# Designing a minibinder against a Jujuvirus KOW domain protein

The target is a KOW domain-containing protein from an unclassified Jujuvirus, and the sequence used here may be just one domain of it.

Target sequence: MTTRVVAVDGFRIGDRVVVVDSMGPAGKHLVGDYGKVCRLFGGRMSFIQVDLTKSATTRTFQPHCLEHVD

Starting binder, 93 residues: NEEEEEEEGEDEKEAAEFIELLNEFLAVVGEKYANPDNEYYVEFPDRIDRGLARIMRRYLRVLRHVKNRRLRRRKLRRLKRELRRLLRRVRRQ

This is the structural model for those sequences.
């Protein structure tokens, strides 16, 4: 039985994304990095967690900081 | 003005520290409240949702609208402390 396909602001687990903005000075060096969505946080504000390839770290972003690749 | 110049870096440092704390917070919440049926999607518990949303709205408003760097640093430092307090609540449960 098909259960929930969860999307947060159009992002789903496994989506390939690129960082196009930062949520402050600490994230500026991440702009241009890319990866896969690995976790979604739903609530009054949404957050998208991404396994970043170049920085080899898992970071979380507001949806407007990300764009789909491809 | 030397005091003014020294404070320019301090507000940016506080913002960076806040974001690092936010990433830690979300990692902890993600592991603690992962749904066994959908481990990749996390809905914030109600108390966490309200607290985080309030903190984040104020953070974004500070970055966008507060021009006085000393006041900005003070507000960011307070928001960081509030987020740390919320994280401690999460870790206790």
């Amino acid at each position: 039985m098909t259960t929930r396909v969860v999307a947060v602001d159009g992002f789903r687990i496994g989506d390939r994304v690129v960082v196009v903005d930062s949520m402050g000075p600490a994230g500026k060096h991440l702009v241009g990095d890319y990866g896969k969505v690995c976790r979604l946080f739903g609530g009054r504000m949404s957050f998208i967690q991404v396994d970043l390839t170049k920085s080899a770290t898992t970071r979380t972003f507001q949806p407007h900081c990300l764009e789909h690749v491809d | 003005n030397e005091e003014e110049e020294e404070e320019e870096g301090e507000d940016e440092k506080e913002a960076a520290e806040f974001i690092e704390l936010l990433n830690e917070f979300l990692a902890v919440v993600g592991e603690k409240y992962a749904n066994p049926d959908n481990e990749y999607y996390v809905e914030f518990p109600d108390r966490i949702d309200r607290g985080l949303a309030r903190i984040m709205r104020r953070y974004l408003r500070v970055l966008r609208h507060v021009k006085n760097r000393r006041l900005r640093r003070r507000k960011l430092r307070r928001l960081k402390r509030e987020l740390r307090r919320l994280l401690r609540r999460v870790r206790r449960q």

The site spans several strands and their loops. The target's Leu40 and Gly42 offer backbone groups along a strand edge, Phe41, Met45 and Phe47 supply nonpolar surface, and Arg44 and Arg59 carry positive charge. A loop around target Met23 lies to one side. The binder approaches with its second and third helices and the strand and loops between them.

All structures and changes in binding described here come from computation, not experiment. Each variant is built on, and compared with, the working design, meaning the best so far.

## Asn23Pro + Leu26Glu

This pair is expected to hurt badly. In the starting binder, Asn23 hydrogen-bonds to the backbone of target Thr60, and Leu26 rests on target Phe41, Phe47 and Thr60. The variant cannot be placed reliably on the target. Proline may disrupt the helix, while glutamate would put charge against aromatic rings; either could be responsible.

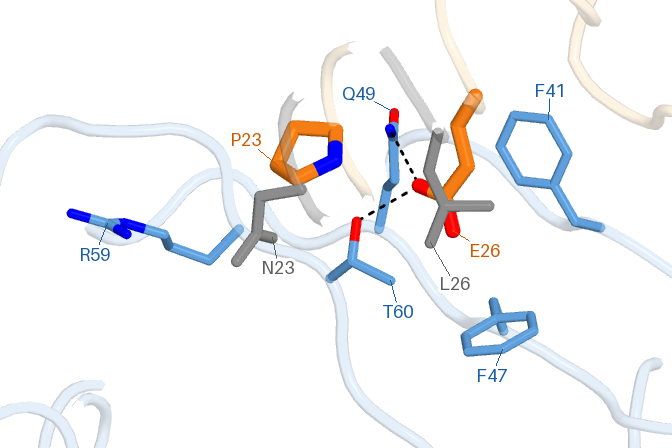
Leu26Glu and Asn23Pro near target Phe41, Phe47 and Thr60, with old side chains gray, new ones orange and target residues blue. These views use one predicted model apiece and draw its polar contacts as dashes; the text goes by what most predictions agree on, which may be fewer bonds.

## Asn23Asp + Phe44Tyr

Predicted binding stays about level. Asp23 hydrogen-bonds to target Thr60 and forms a salt bridge with target Arg59, but binder Glu20 loses its own bridge to that arginine. Tyr44 stays on target Phe41 while giving up target Phe47 and the backbone bond to target Gly42. Gains and losses may cancel.

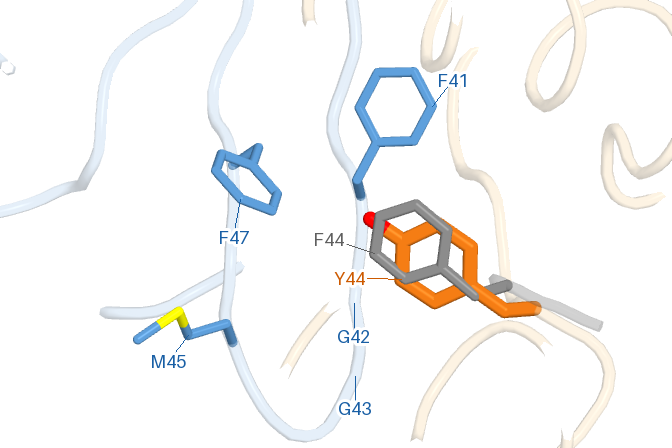
Phe44Tyr beside target Phe41, Gly42, Gly43 and Phe47.

## Tyr40Val + Tyr41Val

The model finds this variant about as likely to bind. Val41 reaches the same target residues as the tyrosine: Val6, Val8 and Leu40. Val40 shifts from target Ile13 to Val6 and loses its backbone bond to target Leu40. Neither aromatic ring appears essential.

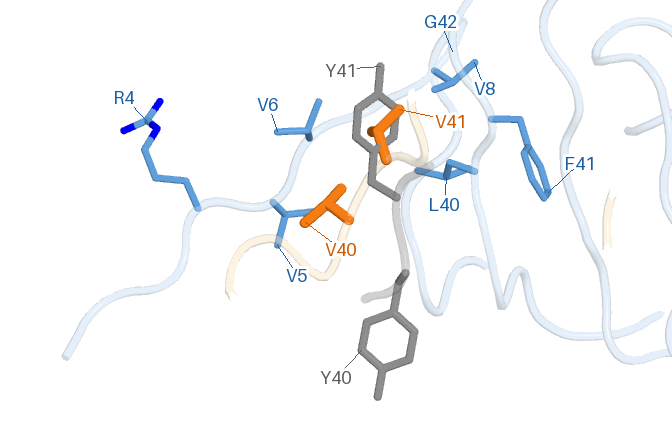
Tyr41Val and Tyr40Val near target Val6, Val8 and Leu40.

## Gly30Ala + Ala53Ser

Little change is expected. The added methyl of Ala30 turns a glancing approach to target Arg39 and Phe41 into packing, and Ser53 lies against target Arg44 as alanine did. Binder Asn23 loses its bond to target Thr60, possibly offsetting the gain.

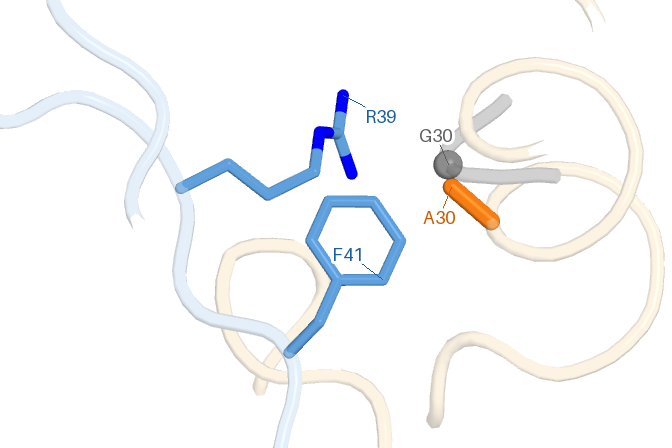
Gly30Ala next to target Arg39 and Phe41.

## Arg57Phe + Leu60Thr

These mutations are expected to neither help nor hurt. Phe57 only grazes target Met45, like the arginine before it, and Thr60 in the binder drops leucine's faint contacts with target Met45 and Gln62. Both positions seem peripheral.

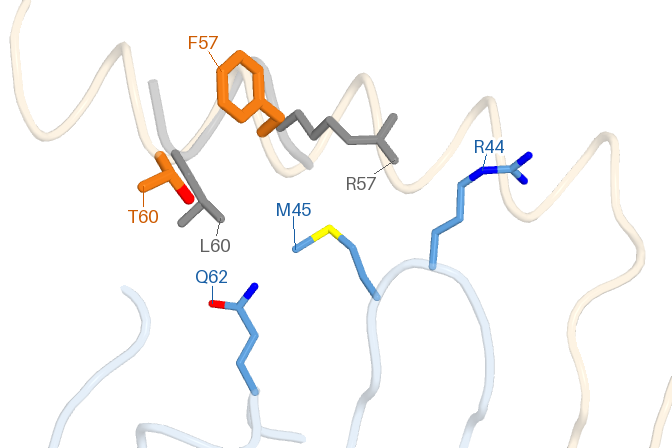
Arg57Phe and Leu60Thr near target Met45 and Gln62.

## Ala15Trp + Phe44Ile

The chance of binding is much the same, by the model. Trp15 reaches target Pro25, which alanine did not, as binder Glu12 leaves it. Ile44 keeps only target Phe41 among phenylalanine's partners, and binder Glu20 loses its salt bridge. The large new ring brings no evident net benefit.

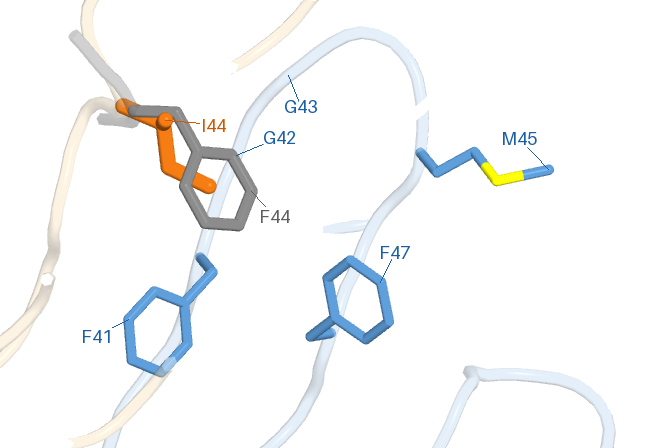
Phe44Ile beside target Phe41, Gly42 and Phe47.

## Glu31Trp + Tyr41Ser

No real shift in binding is predicted. Trp31, like glutamate, hardly meets target Arg39. Ser41 keeps target Val6 but no longer reaches target Val8 or Leu40, suggesting that the binder depends little on this nonpolar patch.

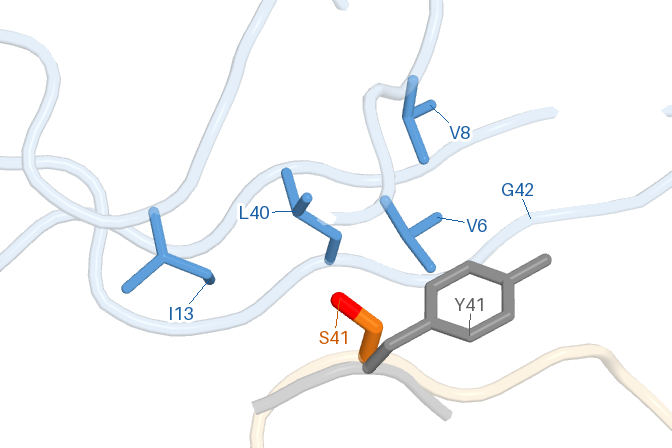
Tyr41Ser facing target Val6, Val8 and Leu40.

## Tyr40Asp + Ala53Ser

The model rates this pair level with the working design. Asp40 retains tyrosine's contact with target Ile13 and its backbone bond to target Leu40, while Ser53 still meets target Arg44. Backbone bonds use atoms common to both residues, which may explain why so different a side chain fits.

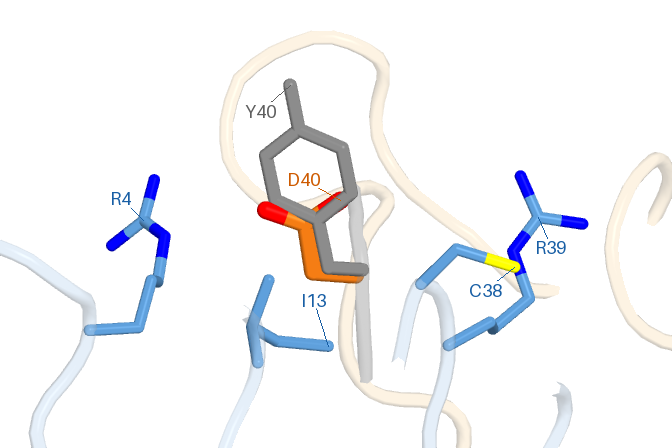
Tyr40Asp near target Ile13, Cys38 and Arg39.

## Phe44Tyr + Asp49Leu

This variant is far less likely to bind, by the model. Asp49 had both a salt bridge to target Arg44 and a hydrogen bond to its backbone; leucine can only lie against it. Binder Asp46, Arg50 and Ala53 lose that arginine too, and Tyr44 keeps only target Phe41. Since Tyr44 was tolerated earlier, Leu49 is the likelier culprit, though it is not tested alone.

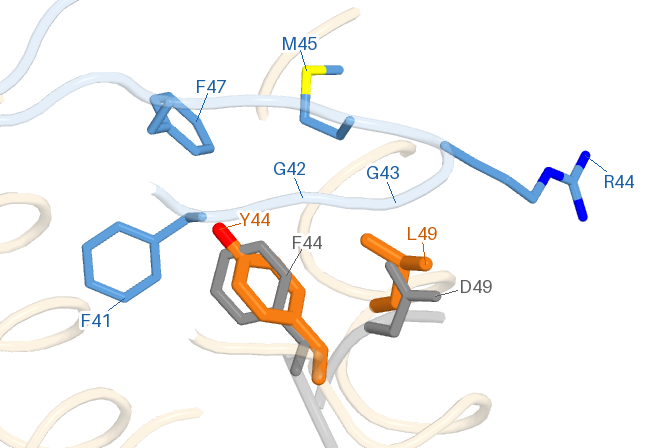
Phe44Tyr and Asp49Leu around target Phe41, Gly43 and Arg44.

## Phe44Ile + Leu63Arg

Together these are expected to help. Leu63 scarcely reached target Met23, whereas Arg63 hydrogen-bonds to the backbone of target Ser22 and Met23. Arginine's long side chain and several donors suit exposed loop carbonyls. Ile44 again keeps only target Phe41, and its earlier neutral showing points toward Arg63 without proving the case. Both mutations enter the working design.

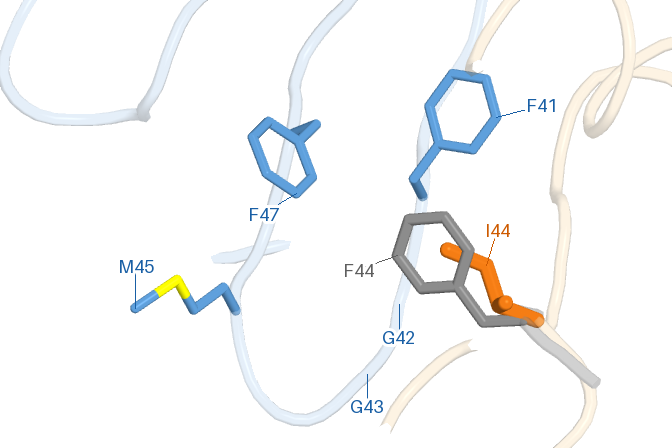
Phe44Ile with target Phe41, Gly42 and Phe47.

## Asn38Gln + Asp49Ser

By the model, this variant is more likely to bind. Asn38 only brushed target Val6; the longer Gln38 hydrogen-bonds to the backbone of target Arg4, and binder Tyr40 gains a bond to the backbone of target Val6. Ser49 gives up the salt bridge with target Arg44 but keeps the bond to its backbone. Set beside Leu49, this suggests that hydrogen bonding matters more here than charge. Although binder Asn23 loses its bond to target Thr60, both mutations are carried forward.

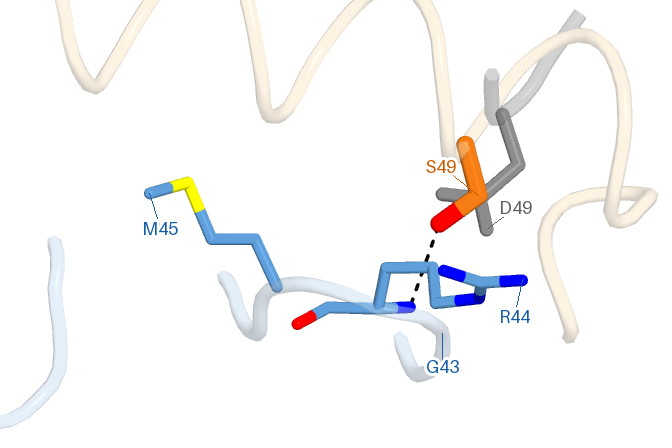
Asp49Ser against target Gly43, Arg44 and Met45.

## Gly30Ala + Tyr40Glu

The expected effect is negligible. Ala30 again fills space by target Arg39 and Phe41. Glu40 loses tyrosine's contacts with target Val6 but preserves the backbone bond to target Leu40, another sign that this position accepts varied side chains.

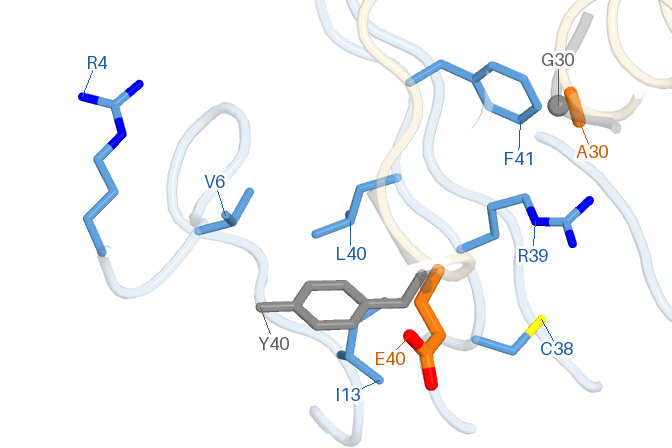
Tyr40Glu and Gly30Ala near target Val6, Ile13, Arg39, Leu40 and Phe41.

## Ala16Ile + Gln38Leu

This combination is expected to hurt. Ile16 sits more fully on target Ala26 than alanine did, but binder Glu20 loses its salt bridge to target Arg59. Leu38 touches target Arg4 without glutamine's hydrogen bond, although binder Tyr40 picks up a bond to that backbone. The new packing may not repay the lost polar contacts.

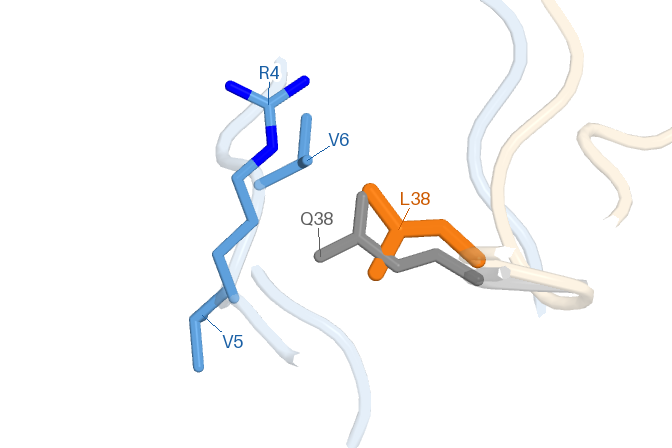
Gln38Leu beside target Arg4, Val5 and Val6.

## Glu12Arg + Tyr40Phe

Binding becomes less likely, by the model. Glu12 lay against target Pro25, while Arg12 finds no lasting partner. Phe40 lacks tyrosine's hydroxyl and loses the bond to target Val6. Glu40 lost that bond without evident harm, so suspicion leans toward Arg12, perhaps because it adds positive charge facing an arginine-rich target.

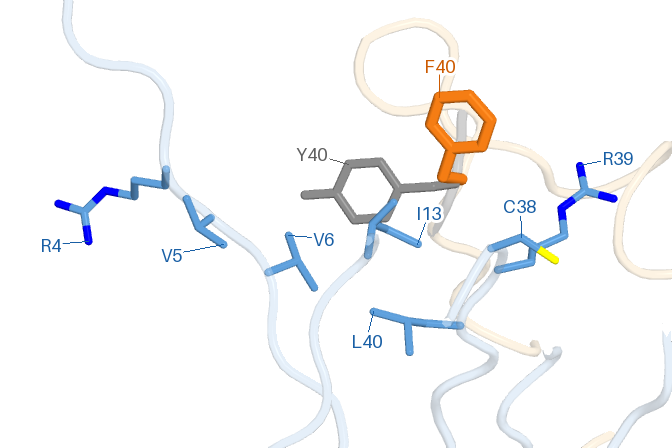
Tyr40Phe near target Val6, Ile13 and Leu40.

## Asn23Glu + Ala34Gly

The model expects this pair to help. By now Asn23 only skims target Arg59 and Thr60. Glu23 lies against both, forms a salt bridge with the arginine, and hydrogen-bonds to the threonine's side chain and backbone. Unlike Asp23, it leaves binder Glu20's bridge intact, perhaps thanks to its longer reach. Position 34 makes no stable contact before or after, so Glu23 is the plausible source, though a more flexible loop could contribute. The working design takes both.

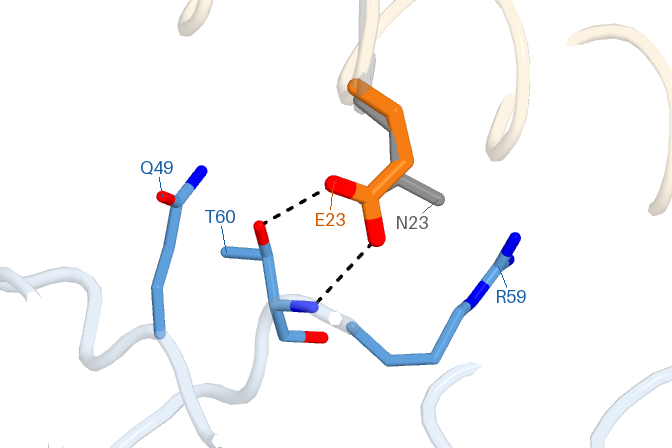
Asn23Glu with target Gln49, Arg59 and Thr60.

## Glu20Trp + Glu23Leu

A steep fall in the likelihood of binding is predicted. Both glutamates formed salt bridges with target Arg59. Now Trp20 merely leans on it, and Leu23 touches target Thr60 without hydrogen bonds. Nonpolar bulk appears a poor substitute for acidic partners here.

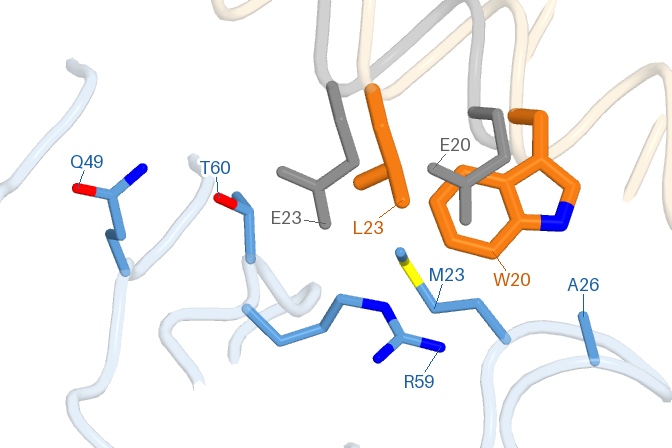
Glu23Leu and Glu20Trp near target Arg59 and Thr60.

## Glu23Tyr + Met56Glu

These mutations are expected to hurt greatly. Tyr23 rests on target Arg59 but loses the salt bridge and the bonds to target Thr60. Met56 covered target Met45 and Phe47; Glu56 keeps only Met45 and brings charge to a greasy surface. Binder Leu22 also leaves target Phe47. Either mutation could account for the decline.

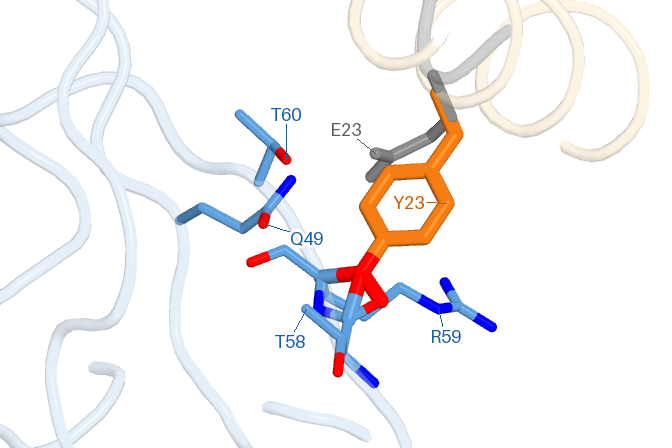
Glu23Tyr beside target Gln49, Arg59 and Thr60.

## Met56Arg + Arg57Lys

The model makes this variant less likely to bind. Arg56 gains hydrogen bonds to target Gln62 and the backbone of target Met23, and Lys57 settles closer to target Met45. However, position 56 again loses target Phe47, and binder Arg63 slips off target Gly24. The added bonds may be worth less than methionine's nonpolar cover.

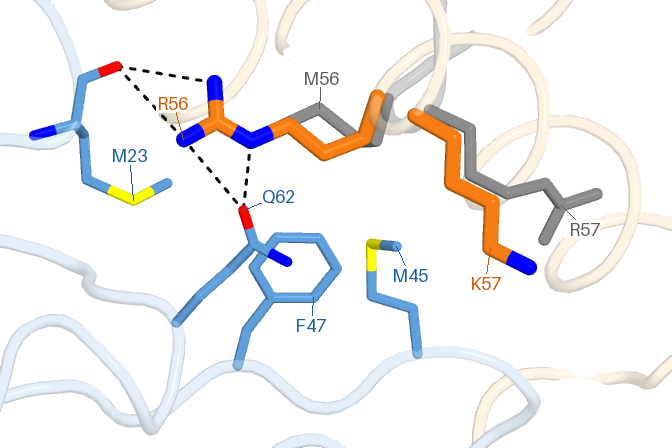
Met56Arg and Arg57Lys among target Met23, Met45, Phe47 and Gln62.

## Leu22Asn + Ile44Lys

This pair is expected to hurt severely. In the working design, Leu22 lies on target Phe47, while Ile44 meets target Phe41 and has regained the backbone bond to target Gly42. The variant yields no trustworthy bound arrangement. Both mutations put polar groups against aromatic rings, a likely cause, but their effects cannot be separated.

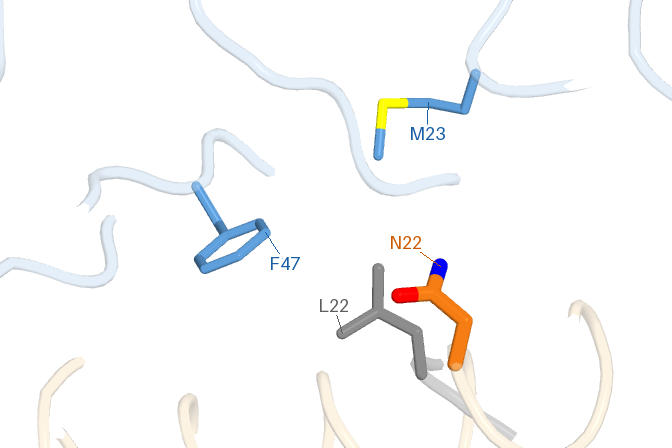
Leu22Asn near target Met23 and Phe47, with the variant overlaid on the earlier design's pose.

## The final design

The best design carries Asn23Glu + Ala34Gly + Asn38Gln + Phe44Ile + Asp49Ser + Leu63Arg. By the model, it is far more likely to bind than the starting binder, and its interface is predicted with confidence.

Final sequence: NEEEEEEEGEDEKEAAEFIELLEEFLAVVGEKYGNPDQEYYVEIPDRISRGLARIMRRYLRVRRHVKNRRLRRRKLRRLKRELRRLLRRVRRQ

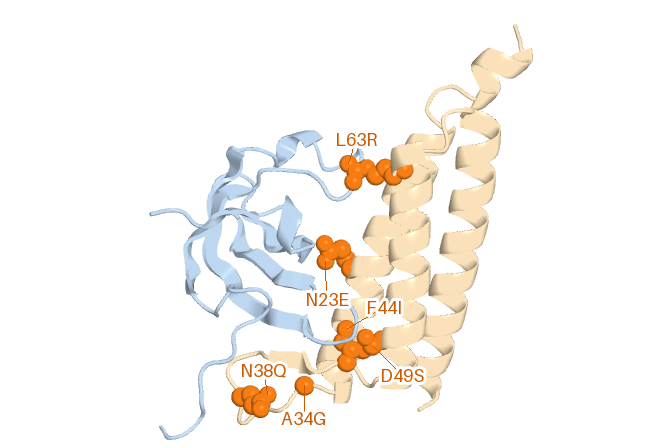
The whole final complex, with the target pale blue, the binder pale orange and side chains that differ from the start as orange spheres.

## What this target wants from a binder

The predictions favor a nonpolar center, with binder Leu22, Leu26, Ile44, Leu52 and Met56 covering target Phe41, Phe47 and Met45. Alongside it, binder residues 40, 42 and 44 pair through their backbones with target Leu40 and Gly42. Side chains at binder positions 40 and 41 can vary considerably.

Around that center, the predictions favor well-placed polar groups: glutamates at binder positions 20 and 23 for target Arg59 and Thr60, a small hydrogen-bonding residue at 49 for the backbone of target Arg44, and arginine at 63 for the backbone of target Ser22 and Met23. Glutamine also fares better than leucine at binder position 38.

They argue against polar or charged residues at binder positions 22, 26 and 56, lysine at 44, arginine at 12, proline at 23, and bulky uncharged residues at 23 or 49. Because every variant changes two residues, these preferences are inferences from pairs.